The target was a YraN family protein from Coriobacteriia.

Target sequence: MADDLKTGDRMARAAMTTEPMAKKIAERYLASRGYEILARDWRCGGESVDIVAKDGDVAVLVDVAAGGGELGGEFAEVEAAADRLVRAAELFCDRFDIERGACRIDCLRFRLRDRDHATIRHYIGAGGVEPAC

Starting minibinder sequence: GPSEDKLIIEKKEIGDITYVRFWLKDENGNYLRPTLAIRQIGSSDNSILEIEVYRPEISKEEWDAL

Predicted starting complex, target first:
Amino acid sequence: MADDLKTGDRMARAAMTTEPMAKKIAERYLASRGYEILARDWRCGGESVDIVAKDGDVAVLVDVAAGGGELGGEFAEVEAAADRLVRAAELFCDRFDIERGACRIDCLRFRLRDRDHATIRHYIGAGGVEPAC
Amino acid sequence: GPSEDKLIIEKKEIGDITYVRFWLKDENGNYLRPTLAIRQIGSSDNSILEIEVYRPEISKEEWDAL
Repeated sequence: MADDLKTGDRMARAAMTTEPMAKKIAERYLASRGYEILARDWRCGGESVDIVAKDGDVAVLVDVAAGGGELGGEFAEVEAAADRLVRAAELFCDRFDIERGACRIDCLRFRLRDRDHATIRHYIGAGGVEPAC
Repeated sequence: GPSEDKLIIEKKEIGDITYVRFWLKDENGNYLRPTLAIRQIGSSDNSILEIEVYRPEISKEEWDAL
């Protein structure tokens, strides 16, 4: 039978059920790299950020999404996501009195292989983000 | 969370690969089955890292022996 070849519904269903799982996995992955999780679903001024973390002395705004760059490529999607987060980073730094150079934007992009296996691409300092410390 | 279990993060480097296990430890100090595993090759000097995330079924004893 071609059930495995027609796993698109299962993958779509897994993507729908893995969004909360993806964020939980992202937090655990970031913790394993030594980041401290500061906030989840942070919102300010109409902006939102999935995870705010700290990497040493650097605040990190993290965007978490399924890797889905079939049409425009994942790199282009990541660059656009990072551009959208620039304003959020400005608001975050202003709200907490953090110099912009001590704030960074990262993107995590998940790709499911099956229900028990995924790949993450971690884009550190994703596109257009300046300056690094 | 709703559980009194404590999350414990353990890492081992074997060759160029970093393995991570996320264990739950109950209030009596017993390690439960891991909820998540990560595999990453080497430490990265570049801006893009690729990480494998999976659910292994090895025991704490098997992990400790690695």

Every structure here was computed rather than measured, so read each change in binding as a prediction.

The first trial made S47K, V53L and R55S in the binder, and predicted binding was weaker. Originally, binder S47 had a backbone hydrogen bond to target I124, V53 rested against target I25 and I120, and R55 formed a salt bridge with target D116. The variant could not be placed reliably, so its contacts were unknown. The starting design remained the incumbent, the best so far.

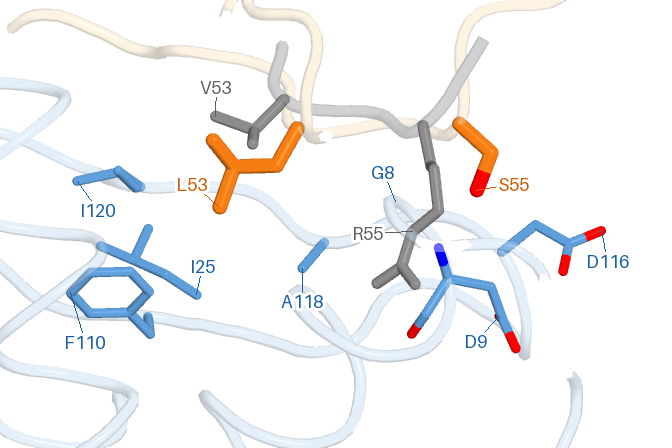
Binder V53L and R55S near target I25, D116 and I120, with old side chains gray, new ones orange and target residues blue. Only one of the repeated predictions is pictured each time, with dashes for its possible hydrogen bonds; the discussion ignores those that don't recur across predictions.

With E50D, I51V and Y54N in trial two, computed binding went down sharply. All three shortened side chains on the binder's fourth strand, which had met target R121, Y29 and H117, respectively. Lost reach was a plausible cause, although no dependable pose emerged to confirm it.

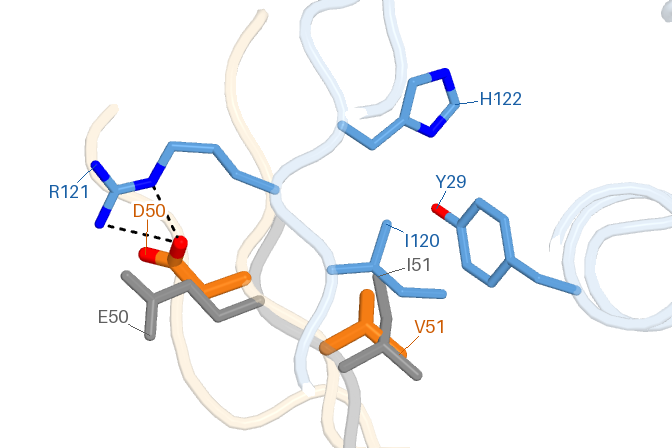
Binder I51V and E50D beside target Y29 and R121.

Trial three combined S47M, L49D and E50K and gave a much poorer predicted binder. Its placement was uncertain, but the old contacts suggested two problems: aspartate put a charge where leucine had touched target I124, and lysine reversed the charge that had paired with target R121.

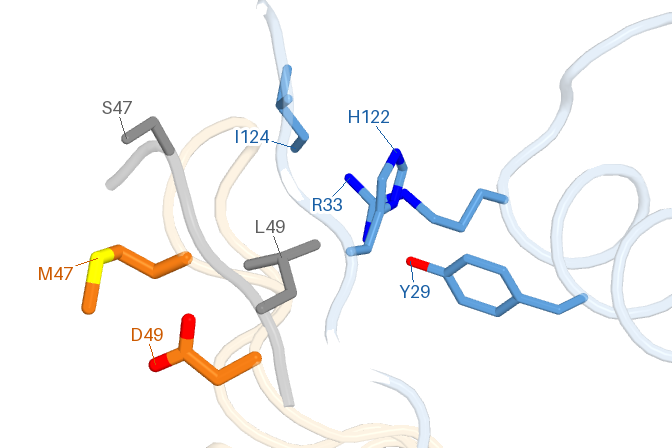
Binder L49D and S47M, laid onto the incumbent's pose, near target R33, H122 and I124.

Next came E52S, Y54F and R55E, and predicted binding was far weaker. Binder E52 had only grazed the target, Y54 had leaned on target H117, and R55 had paired with target D116. A glutamate might have repelled that aspartate, but without a settled pose this remained an inference.

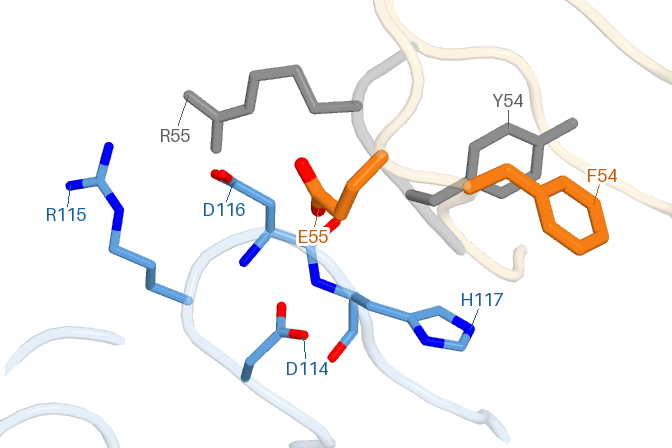
Binder R55E and Y54F, overlaid on the incumbent's pose, beside target D116 and H117.

In trial five, L36V, I51W and E52Y sent computed binding down. Binder L36 had contacted target I25 and R28, while I51 had sat against target Y29. Valine may have been too short or tryptophan too bulky; no trustworthy structure distinguished these possibilities.

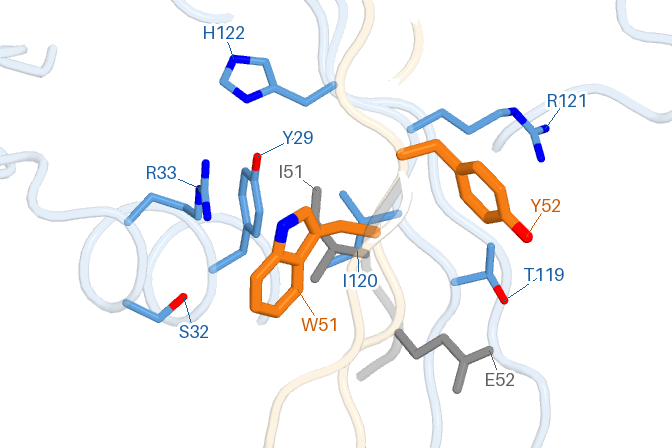
Binder I51W and E52Y near target Y29, T119 and I120.

L7T, L49Y and V53L, in trial six, made a far poorer predicted binder with no clear position on the target. Binder L7 had touched target R28, and L49 and V53 had met target isoleucines. Perhaps those two strand sites had little room for larger side chains.

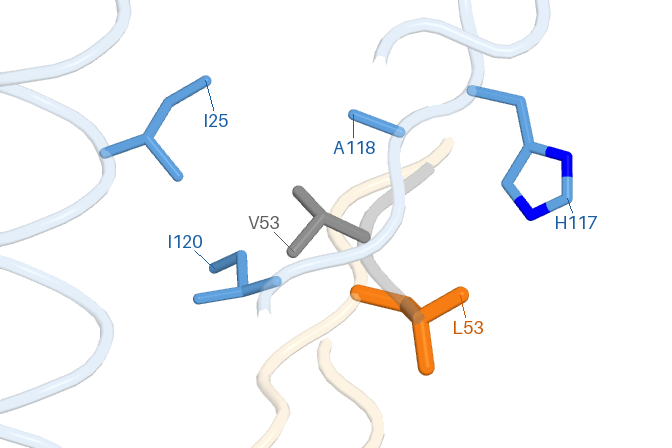
Binder V53L, superimposed on the incumbent's pose, among target I25, A118 and I120.

Trial seven introduced K11Q, I38K and E52K, and computed binding went down steeply. Binder K11 had hydrogen-bonded to the backbone of target S32, and I38 had lain against target Y29. Lysine at that nonpolar contact could have been costly to bury, though the new arrangement was unresolved.

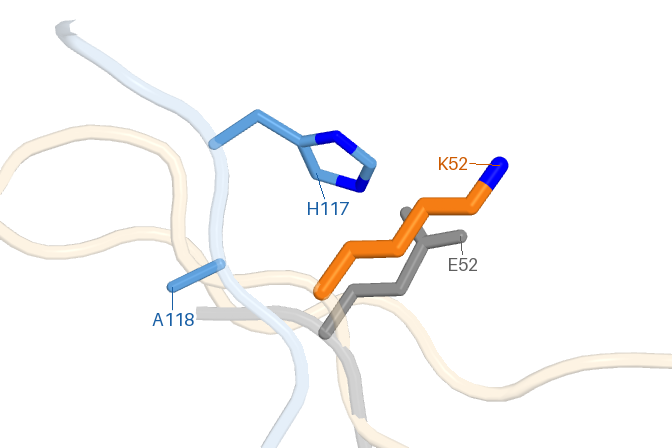
Binder E52K beside target H117 and A118.

After F22M, L36I and S47K in trial eight, predicted binding was weaker. Binder F22 and L36 had together covered I25, R28 and S32 on a target helix. Their replacements stayed hydrophobic but changed shape, which may have mattered. With no reliable pose, I could not separate that from the lysine's effect.

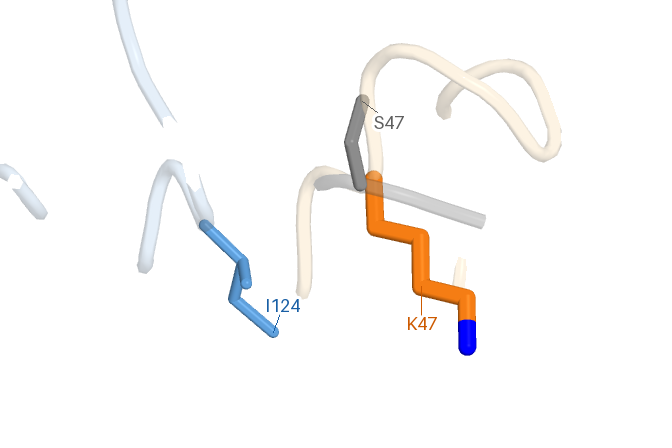
Binder S47K next to target I124.

Trial nine, with L7Y, I38T and V53W, produced a much poorer predicted binder. No convincing complex emerged. Judging from the incumbent, threonine brought polarity beside target Y29, and tryptophan may have overfilled the space between target I25 and I120.

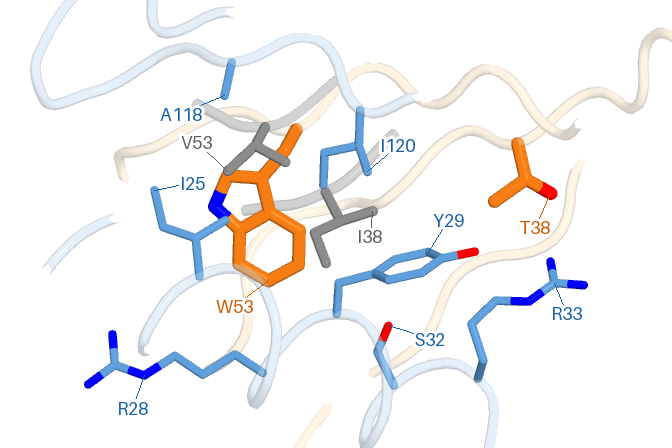
Binder V53W and I38T near target I25, Y29 and I120.

For L49T, I51M and E52T in trial ten, predicted binding was much weaker and the placement uncertain. Binder L49 and I51 had paired through their backbones with target H122 and I120, while their side chains met target I124 and Y29. A polar threonine and a flexible methionine may have supported that pairing less well.

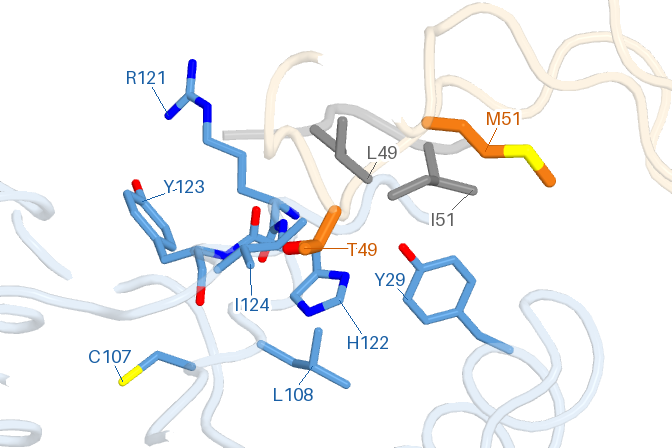
Binder L49T and I51M, laid onto the incumbent's pose, near target Y29, H122 and I124.

Trial eleven brought L7F, E50L and I51S, and computed binding went far down. Leucine could not keep the salt bridge to target R121, and serine offered target Y29 little nonpolar surface. Either might have contributed, but the variant's own contacts could not be established.

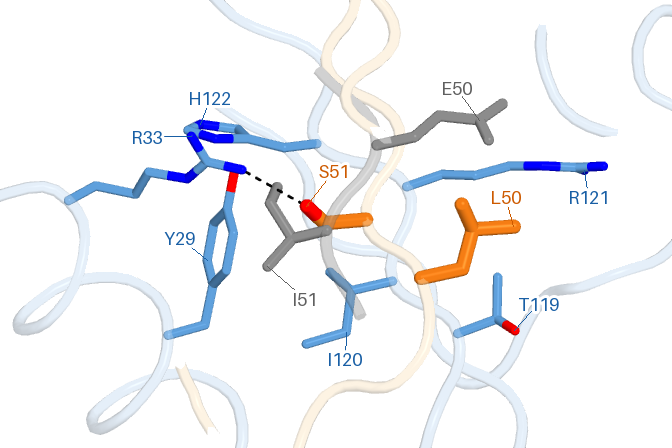
Binder I51S and E50L beside target Y29, I120 and R121.

P34Y, D45G and S47T, in trial twelve, gave a far better predicted binder. Binder P34, on the third strand, had made no steady contact, whereas tyrosine reached target I25. T47 kept the backbone hydrogen bond to target I124 and added packing against it, plausibly through its extra methyl group. Loop position 45 had no lasting contact before or after.

The pose also shifted. Binder I8, W23 and L24 gained contacts with target S32, R28 and M21, respectively, while binder I9 left the helix and L36 lost target I25. No single substitution could take the credit, and all three were carried forward in the new incumbent.

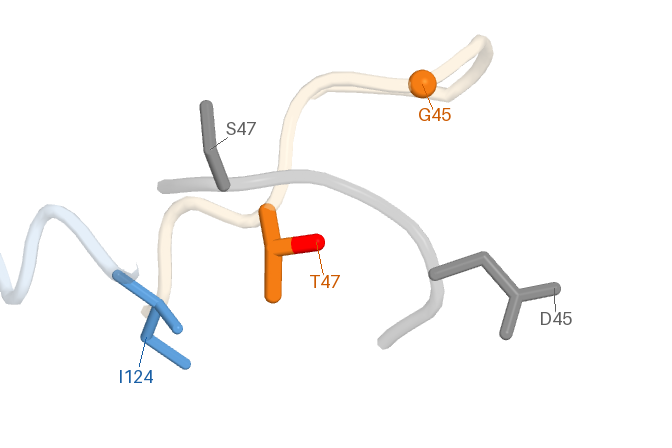
Binder S47T and D45G, shown with target I124.

Trial thirteen added L24W, D26Y and E52V, and predicted binding became much weaker. Binder L24, on the second strand, had nestled among target M21, K24, I25 and R28; tryptophan met only R28 and A31 in a shifted pose, perhaps because of its bulk. Binder position 26 traded target M21 for a hydrogen bond to target R28, and valine gave up the glutamate's hydrogen bonds to target H117 and T119.

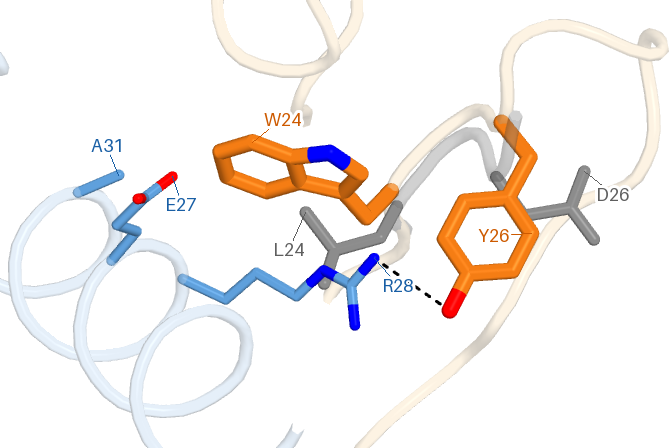
Binder L24W and D26Y near target E27, R28 and A31, with the old binder laid onto the new pose.

With L24I, N30S and Y54M in trial fourteen, computed binding went down. Isoleucine kept the leucine's partners, and binder position 30 still had no steady contact. Methionine, however, only brushed target D116 and H117, so losing the tyrosine ring against H117 was a plausible cause. Binder E52 also exchanged packing on target T119 for a salt bridge to target R113.

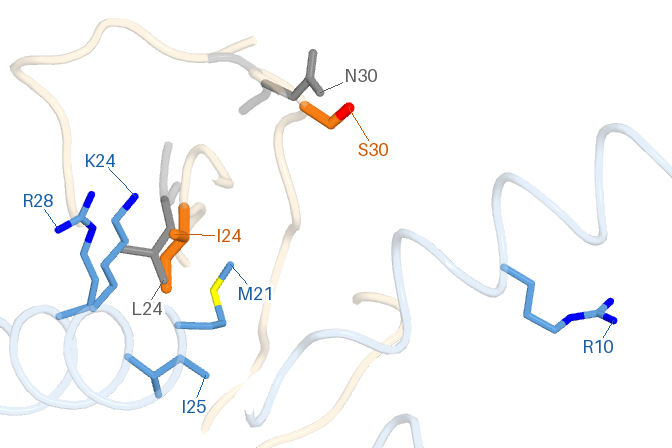
Binder L24I and N30S, shown with target R10, M21, K24, I25 and R28.

Trial fifteen made Q40E, R55L and A65S, and predicted binding was stronger. On the binder's third strand, position 40 went from no steady contact to a salt bridge with target R33. Leucine at loop position 55 lost the arginine's hydrogen bond to target R115, kept the backbone pairing with target D116, and found nonpolar partners in target A14 and M16. Position 65, in the binder's helix, stayed out of the interface.

As the pose shifted, binder L7 gained target I37 and a backbone hydrogen bond to target R28, and Y34 reached target A12. Binder K11 and V20 lost target S32, and W23 lost its bond to target R28. The salt bridge and the leucine may both have helped, and all three substitutions joined the incumbent.

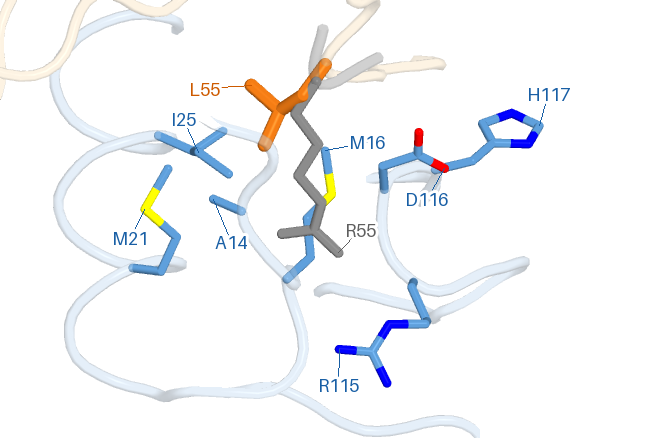
Binder R55L among target A14, M16, R115 and D116.

Trial sixteen, with L7M, L32D and L49V, yielded a much poorer predicted binder. Binder L7 had engaged target E27, R28 and I37, but methionine scarcely reached R28. Aspartate at 32 lost target A12, and valine at 49 kept its backbone bond but no longer reached target I124. Binder Y34 also lost target M21, and E57 its salt bridge to target R13. A restored bond from binder K11 to target S32 apparently did not compensate.

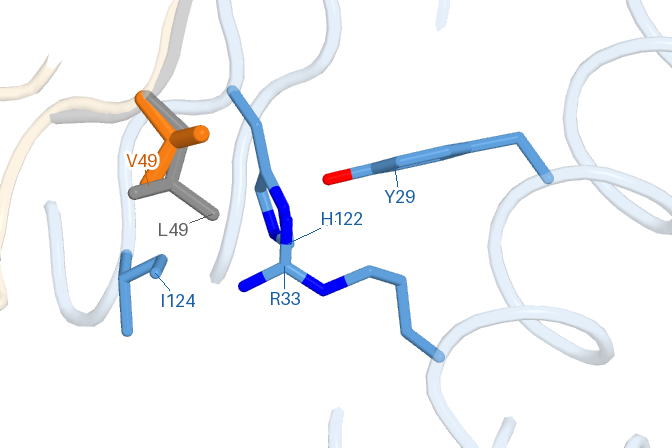
Binder L49V near target Y29, R33, H122 and I124.

The best design overall therefore came from trial fifteen. Carrying P34Y, Q40E, D45G, S47T, R55L and A65S, it was a far better predicted binder than the start, with a confidently modelled interface.

Final sequence: GPSEDKLIIEKKEIGDITYVRFWLKDENGNYLRYTLAIREIGSSGNTILEIEVYLPEISKEEWDSL

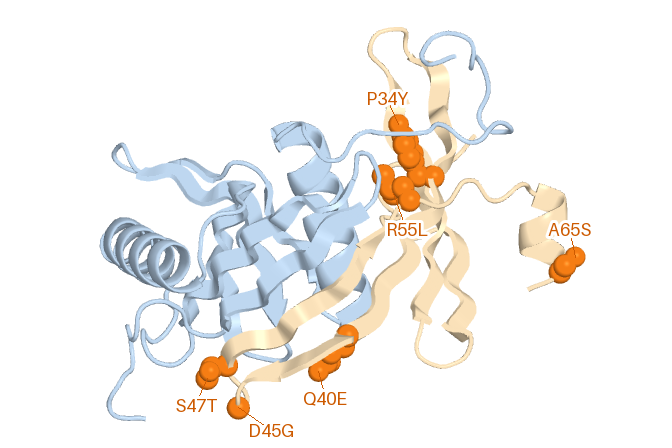
The whole final complex, with the target pale blue, the binder pale orange and side chains that differ from the start as orange spheres.

So what did this target want? The predictions favored backbone pairing of binder positions 47 to 55 along target residues 124 to 116, supported by threonine at 47 and medium-sized aliphatic side chains at 49, 51, 53 and 55. Between them, binder E50 complemented target R121, while E52 and Y54 met target H117. Around the target helix, they favored hydrophobic or aromatic binder residues, namely L7, F22, L24, Y34, L36 and I38, with an acid at 40 facing target R33. Binder L32 and E57 extended the interface to target loop residues A12 and R13.

Because substitutions always came in groups, each preference was an inference. The predictions generally disfavored large aromatics at binder positions 24, 51 and 53, shorter or charged side chains at the nonpolar contacts, and loss of the glutamates at 50 and 52.